# Mutating an antibody Fv against a CARD domain-containing protein

The surface this antibody covered was mostly helical, with nonpolar side chains set among glutamates, and it ran on into an arginine-rich C-terminal tail. It belongs to a CARD domain-containing protein from Myripristis murdjan. Nothing was assayed: all structures and effects on binding are a model's predictions.

Target sequence: MPADERLRAVRTEFIERVSGPVLSSLLLQLRALNVINSREEETVKDVTPRPDKATKLIDMVINKGQEASSHMITILCELDEFLSAHLGLRDRR

Starting Fv: VH: QVQLKESGPGLVAPSQSLSITCTVSGFSLLVNHVSWIRQPPGKGLEWLGVIKILGEKYYNSAFLSRLSISKDNSKSQVFLKMNSLQTDDTAIYYCVRTHPLEPEVWGAGTTVTVSS VL: DVLMTQTPLSLPVSLGDQASISCRSSQSLLDEFGDNLLEWYLQKPGQSPQLLIYKASDRDSGVPDRFSGSGSGTDFTLKINRVEAEDLGLYYCFQGLHRPYTFGGGTKLEIK

In silico complex, binder last:
Amino acid sequence: MPADERLRAVRTEFIERVSGPVLSSLLLQLRALNVINSREEETVKDVTPRPDKATKLIDMVINKGQEASSHMITILCELDEFLSAHLGLRDRR
Amino acid sequence: QVQLKESGPGLVAPSQSLSITCTVSGFSLLVNHVSWIRQPPGKGLEWLGVIKILGEKYYNSAFLSRLSISKDNSKSQVFLKMNSLQTDDTAIYYCVRTHPLEPEVWGAGTTVTVSS
Amino acid sequence: DVLMTQTPLSLPVSLGDQASISCRSSQSLLDEFGDNLLEWYLQKPGQSPQLLIYKASDRDSGVPDRFSGSGSGTDFTLKINRVEAEDLGLYYCFQGLHRPYTFGGGTKLEIK
Repeated sequence: MPADERLRAVRTEFIERVSGPVLSSLLLQLRALNVINSREEETVKDVTPRPDKATKLIDMVINKGQEASSHMITILCELDEFLSAHLGLRDRR
Repeated sequence: QVQLKESGPGLVAPSQSLSITCTVSGFSLLVNHVSWIRQPPGKGLEWLGVIKILGEKYYNSAFLSRLSISKDNSKSQVFLKMNSLQTDDTAIYYCVRTHPLEPEVWGAGTTVTVSS
Repeated sequence: DVLMTQTPLSLPVSLGDQASISCRSSQSLLDEFGDNLLEWYLQKPGQSPQLLIYKASDRDSGVPDRFSGSGSGTDFTLKINRVEAEDLGLYYCFQGLHRPYTFGGGTKLEIK
């Protein structure tokens, strides 16, 4: 399954479960990878409450396509092993 | 095309240090982990450690005091350093790319012989 | 660290035989989502190891279906139906759940 389709499949559960600290770290790393630009980063940063911020970020990454979504999955697996495993986002160790 | 190439010293004297460079191409160290694995002659595989995408490192406890792994993301290079070599550190040393969604890829390995 | 014990150390076979290799871990390899993070590798003579099986039972792309993995928790088995000459070599199990990750001691599959 392409990475953007994988994110789309788990979208609701990601939004409900992702913690504020993990979401902030994910945003930081996606900016460092140039998956998002500085303007997009500030847009997501300013969104409250946390579920709306999570919604903005995951939808932005999904809309950027398969490669962006693969990078998000990879970073999430690094930042939160339990959540990424729960969401079924890891095929390999 | 995903590739890893190990480059090491070949022959090293006992008590000296080992340095091996893994040069990677076809993927980025910003989104891929690199592990080091060795194989002594006629023996099994031995996992040495990993450097993760964010720089966190995990080492096999048997090597913890003398093993160091580092990387330079911009040069696409991963480095293995091992101090206080003994003859039983003679092995083929491999670097391996791992990724949560893609198959691992192994380098061809570099032979290191520790002999006086 | 997790100890991985393979048996047998050497497995002599005739071509066409079924082969069975056991791997036991000192800790459960079952993660909280029901996946066993156990891999099987084959190292053919003069080559780097190649992945055969991941998650205890899933074949890697291009691996023939005569290879099958089974088991859960601490006990795992690799089976080879109708061994072929290209299957000869060293087999390793590997656990990828508990850091630091560890390999089994290896099993040499060889001709009688």

Antibody residues are labelled heavy or light and numbered sequentially along each chain; unlabelled residues are the target's. At the start, heavy CDR-H1 lay against L33, H71 and T74, CDR-H2 surrounded E78, and CDR-H3 reached from I73 to the tail. The light chain met F82, A85 and the tail's arginines. Each trial mutated the current lead, the best design up to that point.

## Trial 1: heavy I53L + heavy P103D + light G96D

The predicted effect of heavy I53L + heavy P103D + light G96D on affinity was beneficial. In CDR-H2, heavy L53 kept its contact with E78 but left I75. Heavy D103 in CDR-H3 turned packing against R92 into a salt bridge, and light D96 in CDR-L3 made a backbone hydrogen bond to R93. Acids plausibly suited the basic tail, though no mutation was isolated. All three were carried forward.

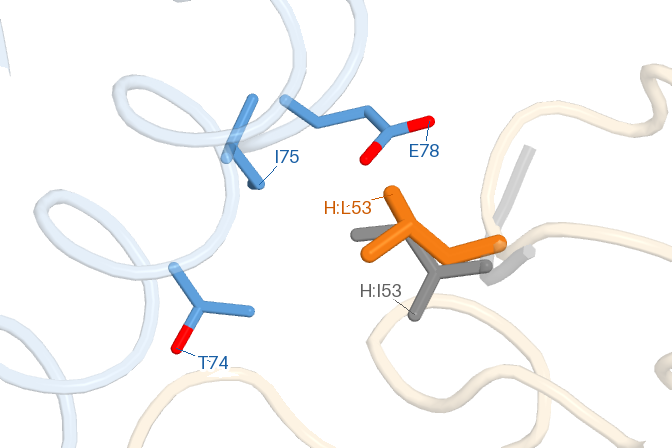
Heavy I53L beside T74, I75 and E78, with the old side chain gray, the new one orange and target residues blue. Dashes in these pictures mark polar contacts in a single prediction; some don't hold up in repeat predictions, and the text doesn't count them.

## Trial 2: heavy K52R + heavy E56Q + heavy H99N

Heavy K52R + heavy E56Q + heavy H99N was expected to come out ahead of the current lead. Heavy R52 preserved the salt bridge to E78, while neutral heavy Q56 removed a negative charge beside that glutamate. Relieved repulsion may have outweighed the hydrogen bond to T74 lost at heavy 99. This variant became the lead.

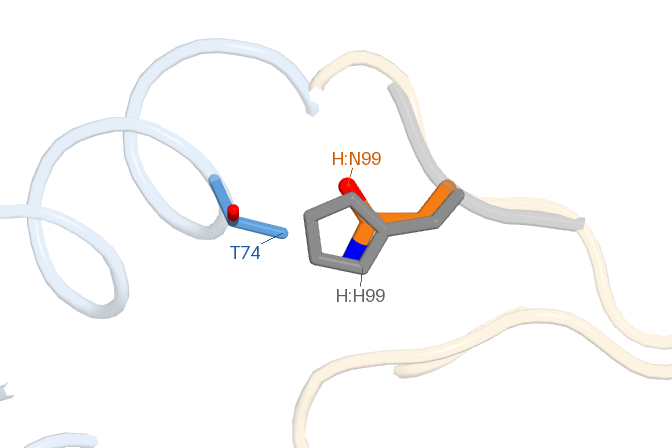
Heavy H99N next to T74.

## Trial 3: heavy L54S + heavy L101F + heavy E102S

The modelled interaction of the heavy L54S + heavy L101F + heavy E102S variant lost much strength. Heavy L54 had spanned Q29, E78 and L79; serine reached only E78, with a hydrogen bond. Heavy F101 spread from I73 to R6 and S70, and heavy S102 lost a faint contact with R92. Reduced packing at heavy 54 was one possible cause.

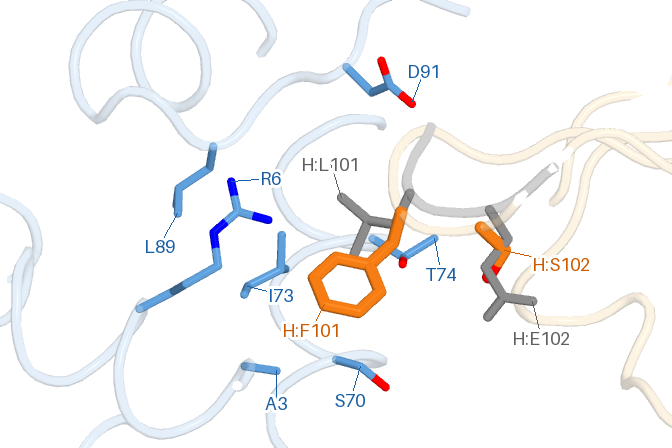
Heavy L101F + heavy E102S with target residues including R6, S70 and I73.

## Trial 4: heavy Q56P + heavy E102L + light Y54Q

No real effect on affinity was expected from heavy Q56P + heavy E102L + light Y54Q. Heavy P56 gave up a marginal contact with E78, and heavy L102 gained a backbone hydrogen bond to R92. The framework residue light Y54 had rested against R92, whereas glutamine only skimmed the tail. Gains and losses may have cancelled, and the lead stayed.

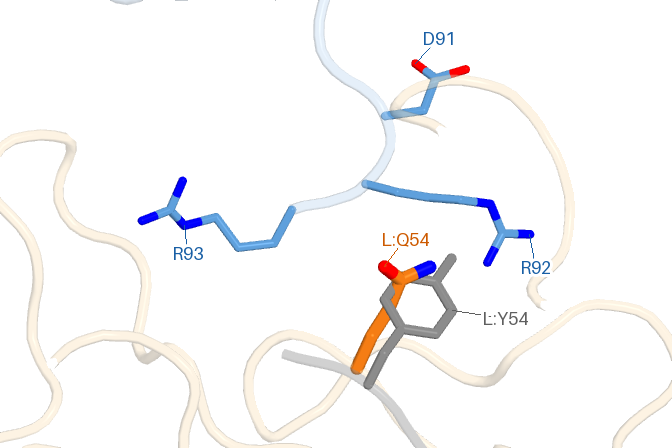
Light Y54Q near D91, R92 and R93.

## Trial 5: heavy V31I + heavy R52M + light Y54F

Heavy V31I + heavy R52M + light Y54F was predicted to finish far behind the current lead. Heavy I31 held L33 and H71 but traded I75 for T74, and light F54 slipped off R92. Uncharged heavy M52 could not form the salt bridge with E78, a likely contributor to the drop.

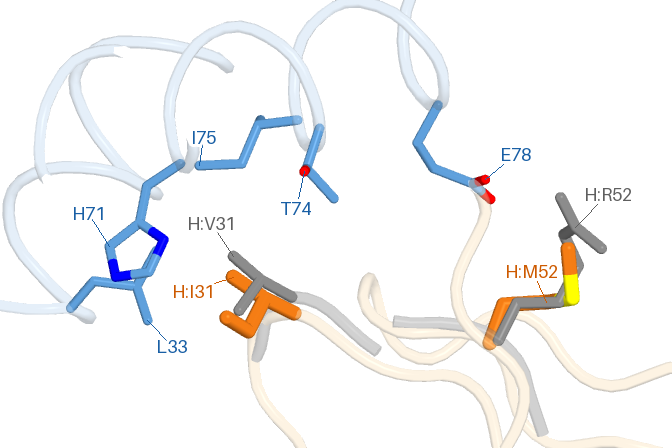
Heavy V31I + heavy R52M among L33, H71, T74, I75 and E78.

## Trial 6: heavy L54A + heavy N99Y + heavy L101Y

With heavy L54A + heavy N99Y + heavy L101Y, the computed interaction weakened sharply. No reliable binding arrangement emerged, so new contacts could not be read. Shrinking heavy L54 while placing large rings near T74 and I73 may have spoiled the fit.

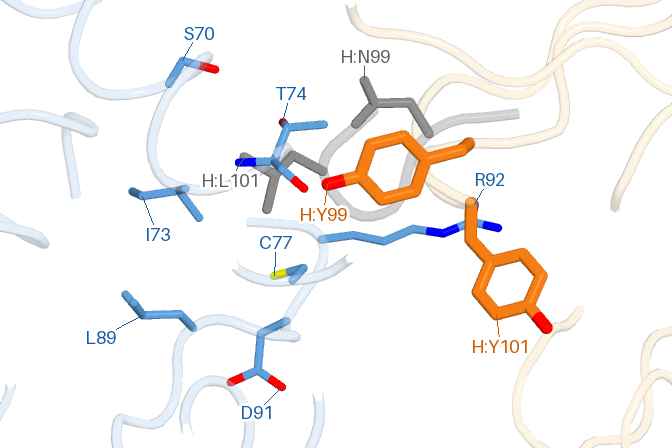
Heavy N99Y + heavy L101Y overlaid on the lead's pose, near I73, T74 and C77.

## Trial 7: light E32K

The expected effect of light E32K on affinity was favorable. In CDR-L1, light E32 had lain against F82 with its negative charge close to E81. Lysine formed a salt bridge with E81 instead. Because this mutation came alone, the gain could be assigned to it, most likely through repulsion becoming attraction. It was carried into the new lead.

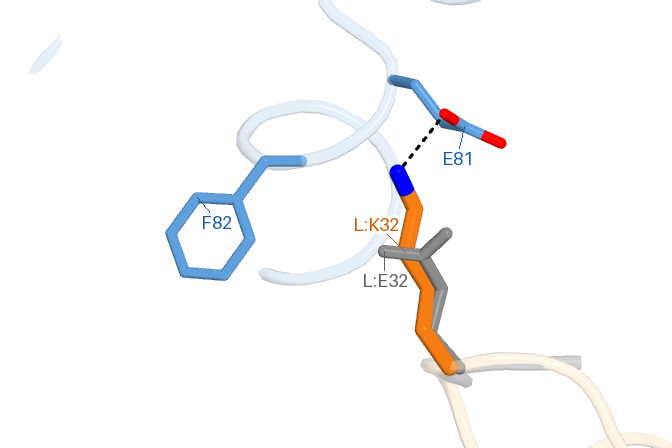
Light E32K beside E81 and F82.

## Trial 8: heavy L30F + heavy L53D + light Y54R

Heavy L30F + heavy L53D + light Y54R was expected to fall well short of the current lead. The old residues had touched L33, E78 and R92, respectively, but the variant could not be placed with confidence. On the lead's geometry, heavy D53 would face E78 and light R54 would face R92, both potentially repulsive pairings.

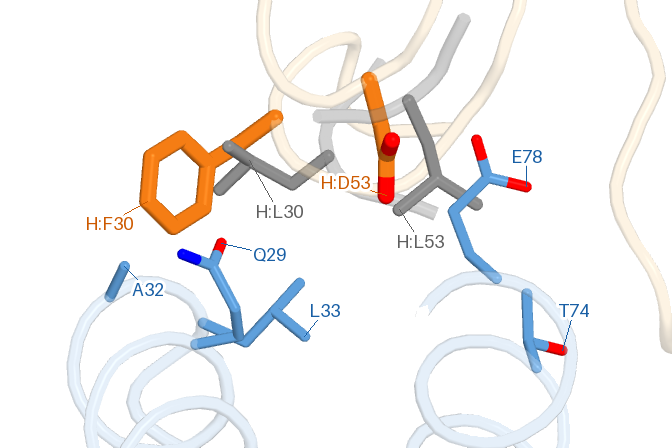
Heavy L30F + heavy L53D overlaid on the lead's pose, near Q29, L33 and E78.

## Trial 9: heavy V31L + heavy R52K + heavy N99H

The heavy V31L + heavy R52K + heavy N99H variant lost considerable predicted strength, and its pose shifted. Heavy L31 kept L33 but lost H71 and I75. Heavy K52 paired with D91 instead of E78, and heavy H99 only grazed the target. New backbone hydrogen bonds from CDR-H2 to E78 apparently did not offset lost packing. Since the other two mutations restored starting residues, heavy V31L was a suspect, though unproven.

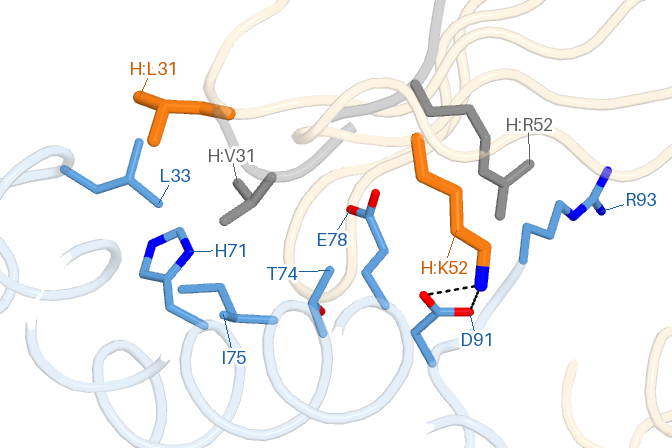
Heavy V31L + heavy R52K with L33, H71, I75, E78 and D91.

## Trial 10: heavy L30M

Heavy L30M had no appreciable effect on predicted affinity. Methionine kept leucine's contact with L33 and also reached A32. Either flexible nonpolar side chain seemed adequate here, and the lead retained leucine.

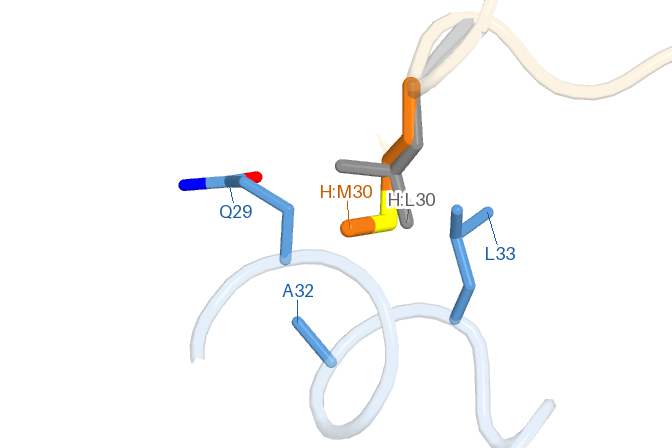
Heavy L30M beside Q29, A32 and L33.

## Trial 11: heavy R52Y + heavy P100A + heavy E104R

Heavy R52Y + heavy P100A + heavy E104R was predicted to trail the current lead by a wide margin. Its placement was too uncertain to interpret. The mutations removed the charge paired with E78, replaced the rigid proline seated on T74 and C77, and put an arginine where glutamate had brushed R92. Any of these could have mattered.

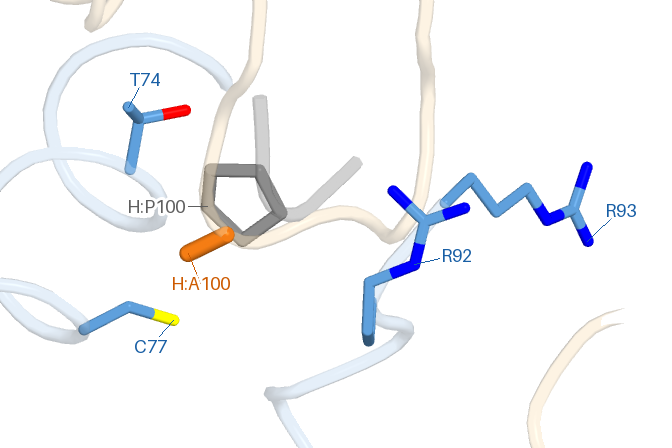
Heavy P100A overlaid on the lead's pose, with T74, C77, R92 and R93.

## Trial 12: heavy L54M + light F33Y + light Y54W

The modelled interaction of heavy L54M + light F33Y + light Y54W was much weaker than the lead's. Light Y33 hydrogen-bonded to the E81 backbone and kept A85, but lost phenylalanine's packing against E81 and F82. Heavy M54 added L79, light W54 stayed on R92, and salt bridges to R93 appeared elsewhere. These contacts did not readily explain so large a loss.

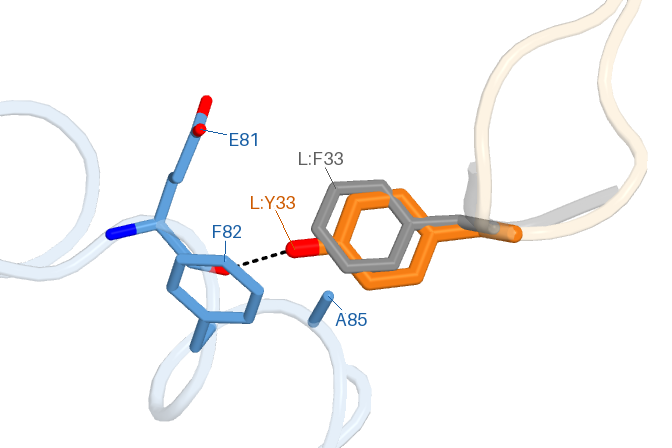
Light F33Y beside E81, F82 and A85.

## Trial 13: heavy L30W + heavy E102W + light K55E

The computed effect of heavy L30W + heavy E102W + light K55E on affinity was strongly detrimental. Heavy W102 leaned against R92, and light E55 in CDR-L2 formed a salt bridge with it. However, heavy W30 scarcely reached L33, heavy P100 lost C77 and its backbone hydrogen bond with R92, and heavy L101 lost S70. The bulky tryptophans may have unsettled the heavy chain's fit.

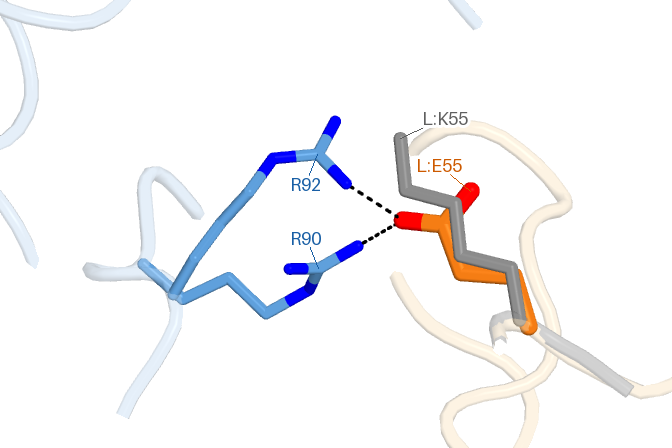
Light K55E near R90 and R92, with the earlier binder overlaid on the variant's pose.

## Trial 14: heavy L101H

Heavy L101H was expected to come out behind the current lead. Leucine had nestled against S70, I73 and D91. Histidine kept I73 and hydrogen-bonded to R6 and D91. Polar groups must shed water to make such bonds, which perhaps made them a poor trade for leucine's packing.

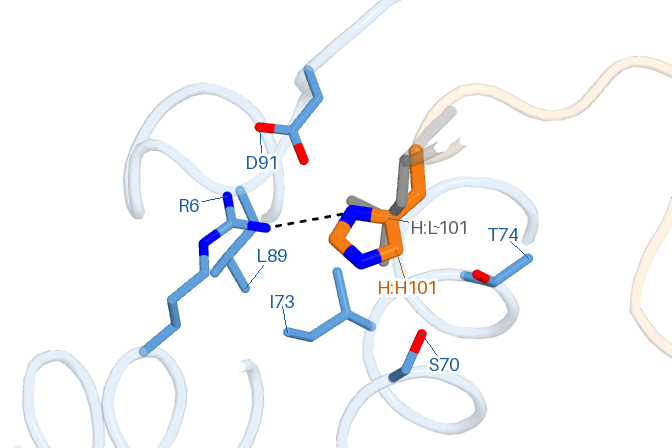
Heavy L101H among R6, S70, I73 and D91.

## Trial 15: heavy L53H

The heavy L53H variant lost a great deal of predicted strength. Leucine had lain against E78; with histidine, no dependable pose was found. This single mutation marked the position as sensitive, perhaps because a flat, polar ring fitted poorly where leucine and isoleucine had both been accommodated.

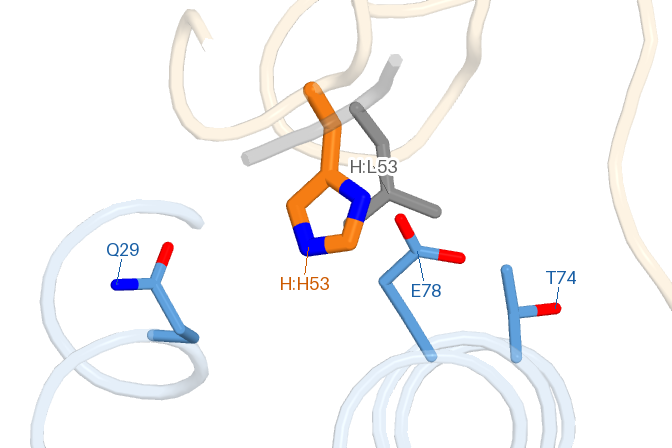
Heavy L53H overlaid on the lead's pose, near Q29, T74 and E78.

## Trial 16: heavy L54A + heavy L101Q + heavy D103R

The predicted effect of heavy L54A + heavy L101Q + heavy D103R on affinity was very unfavorable. Heavy A54 lost Q29 and E78, while heavy Q101 kept I73 and hydrogen-bonded to S70 and T74. Heavy D103 no longer had a stable partner in the lead, but arginine there brought positive charge near R92. Lost packing and repulsion were both plausible causes.

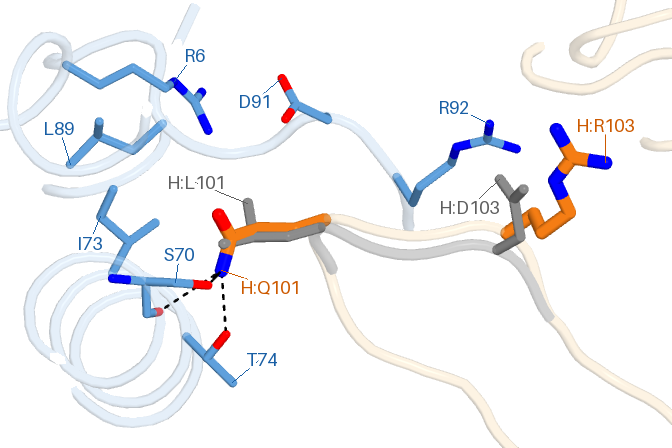
Heavy L101Q + heavy D103R with S70, I73, T74 and R92.

## Trial 17: heavy S28T

Heavy S28T was expected to finish level with the current lead. Serine and threonine both made only glancing contact with L33, so the added methyl group probably had little to press against. It was not kept.

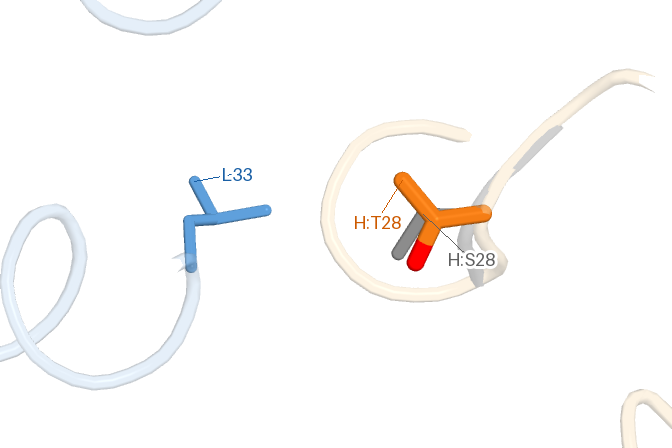
Heavy S28T near L33.

## The final design

The best design was the lead from trial 7, carrying heavy K52R + I53L + E56Q + H99N + P103D and light E32K + G96D. It was predicted to bind far better than the starting Fv, with a confidently modelled interface.

Final Fv: VH: QVQLKESGPGLVAPSQSLSITCTVSGFSLLVNHVSWIRQPPGKGLEWLGVIRLLGQKYYNSAFLSRLSISKDNSKSQVFLKMNSLQTDDTAIYYCVRTNPLEDEVWGAGTTVTVSS VL: DVLMTQTPLSLPVSLGDQASISCRSSQSLLDKFGDNLLEWYLQKPGQSPQLLIYKASDRDSGVPDRFSGSGSGTDFTLKINRVEAEDLGLYYCFQDLHRPYTFGGGTKLEIK

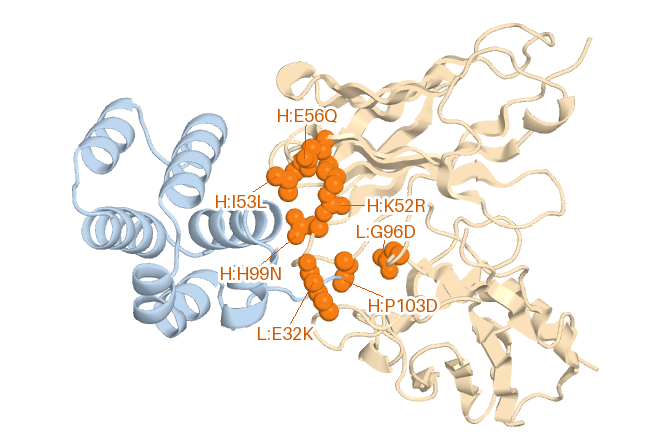
The final complex, with the target pale blue, the binder pale orange and side chains that differ from the start as orange spheres.

## What this target wants from a binder

The predictions favored positive charge facing the helical glutamates: light K32 at E81 and heavy R52 at E78, with a neutral residue at heavy 56. Only the light K32 benefit was isolated.

Around those salt bridges, they favored moderately sized nonpolar side chains: leucine or methionine at heavy 30 against L33, heavy V31 against L33, H71 and I75, heavy L53 and L54 by E78, heavy P100 on T74 and C77, and heavy L101 by I73. Light F33 covered F82 and A85, while light Y54 and K55 flanked R92. The preferences at heavy 53 and 101 were the firmest, since histidine alone lowered predicted affinity at each.

The predictions argued against like charges near E78, E81 or R92, against shrinking heavy 54, and against large rings at the heavy chain's aliphatic contacts, although most of that evidence came from combined mutations. They did not favor giving up existing packing for extra hydrogen bonds or salt bridges to the tail.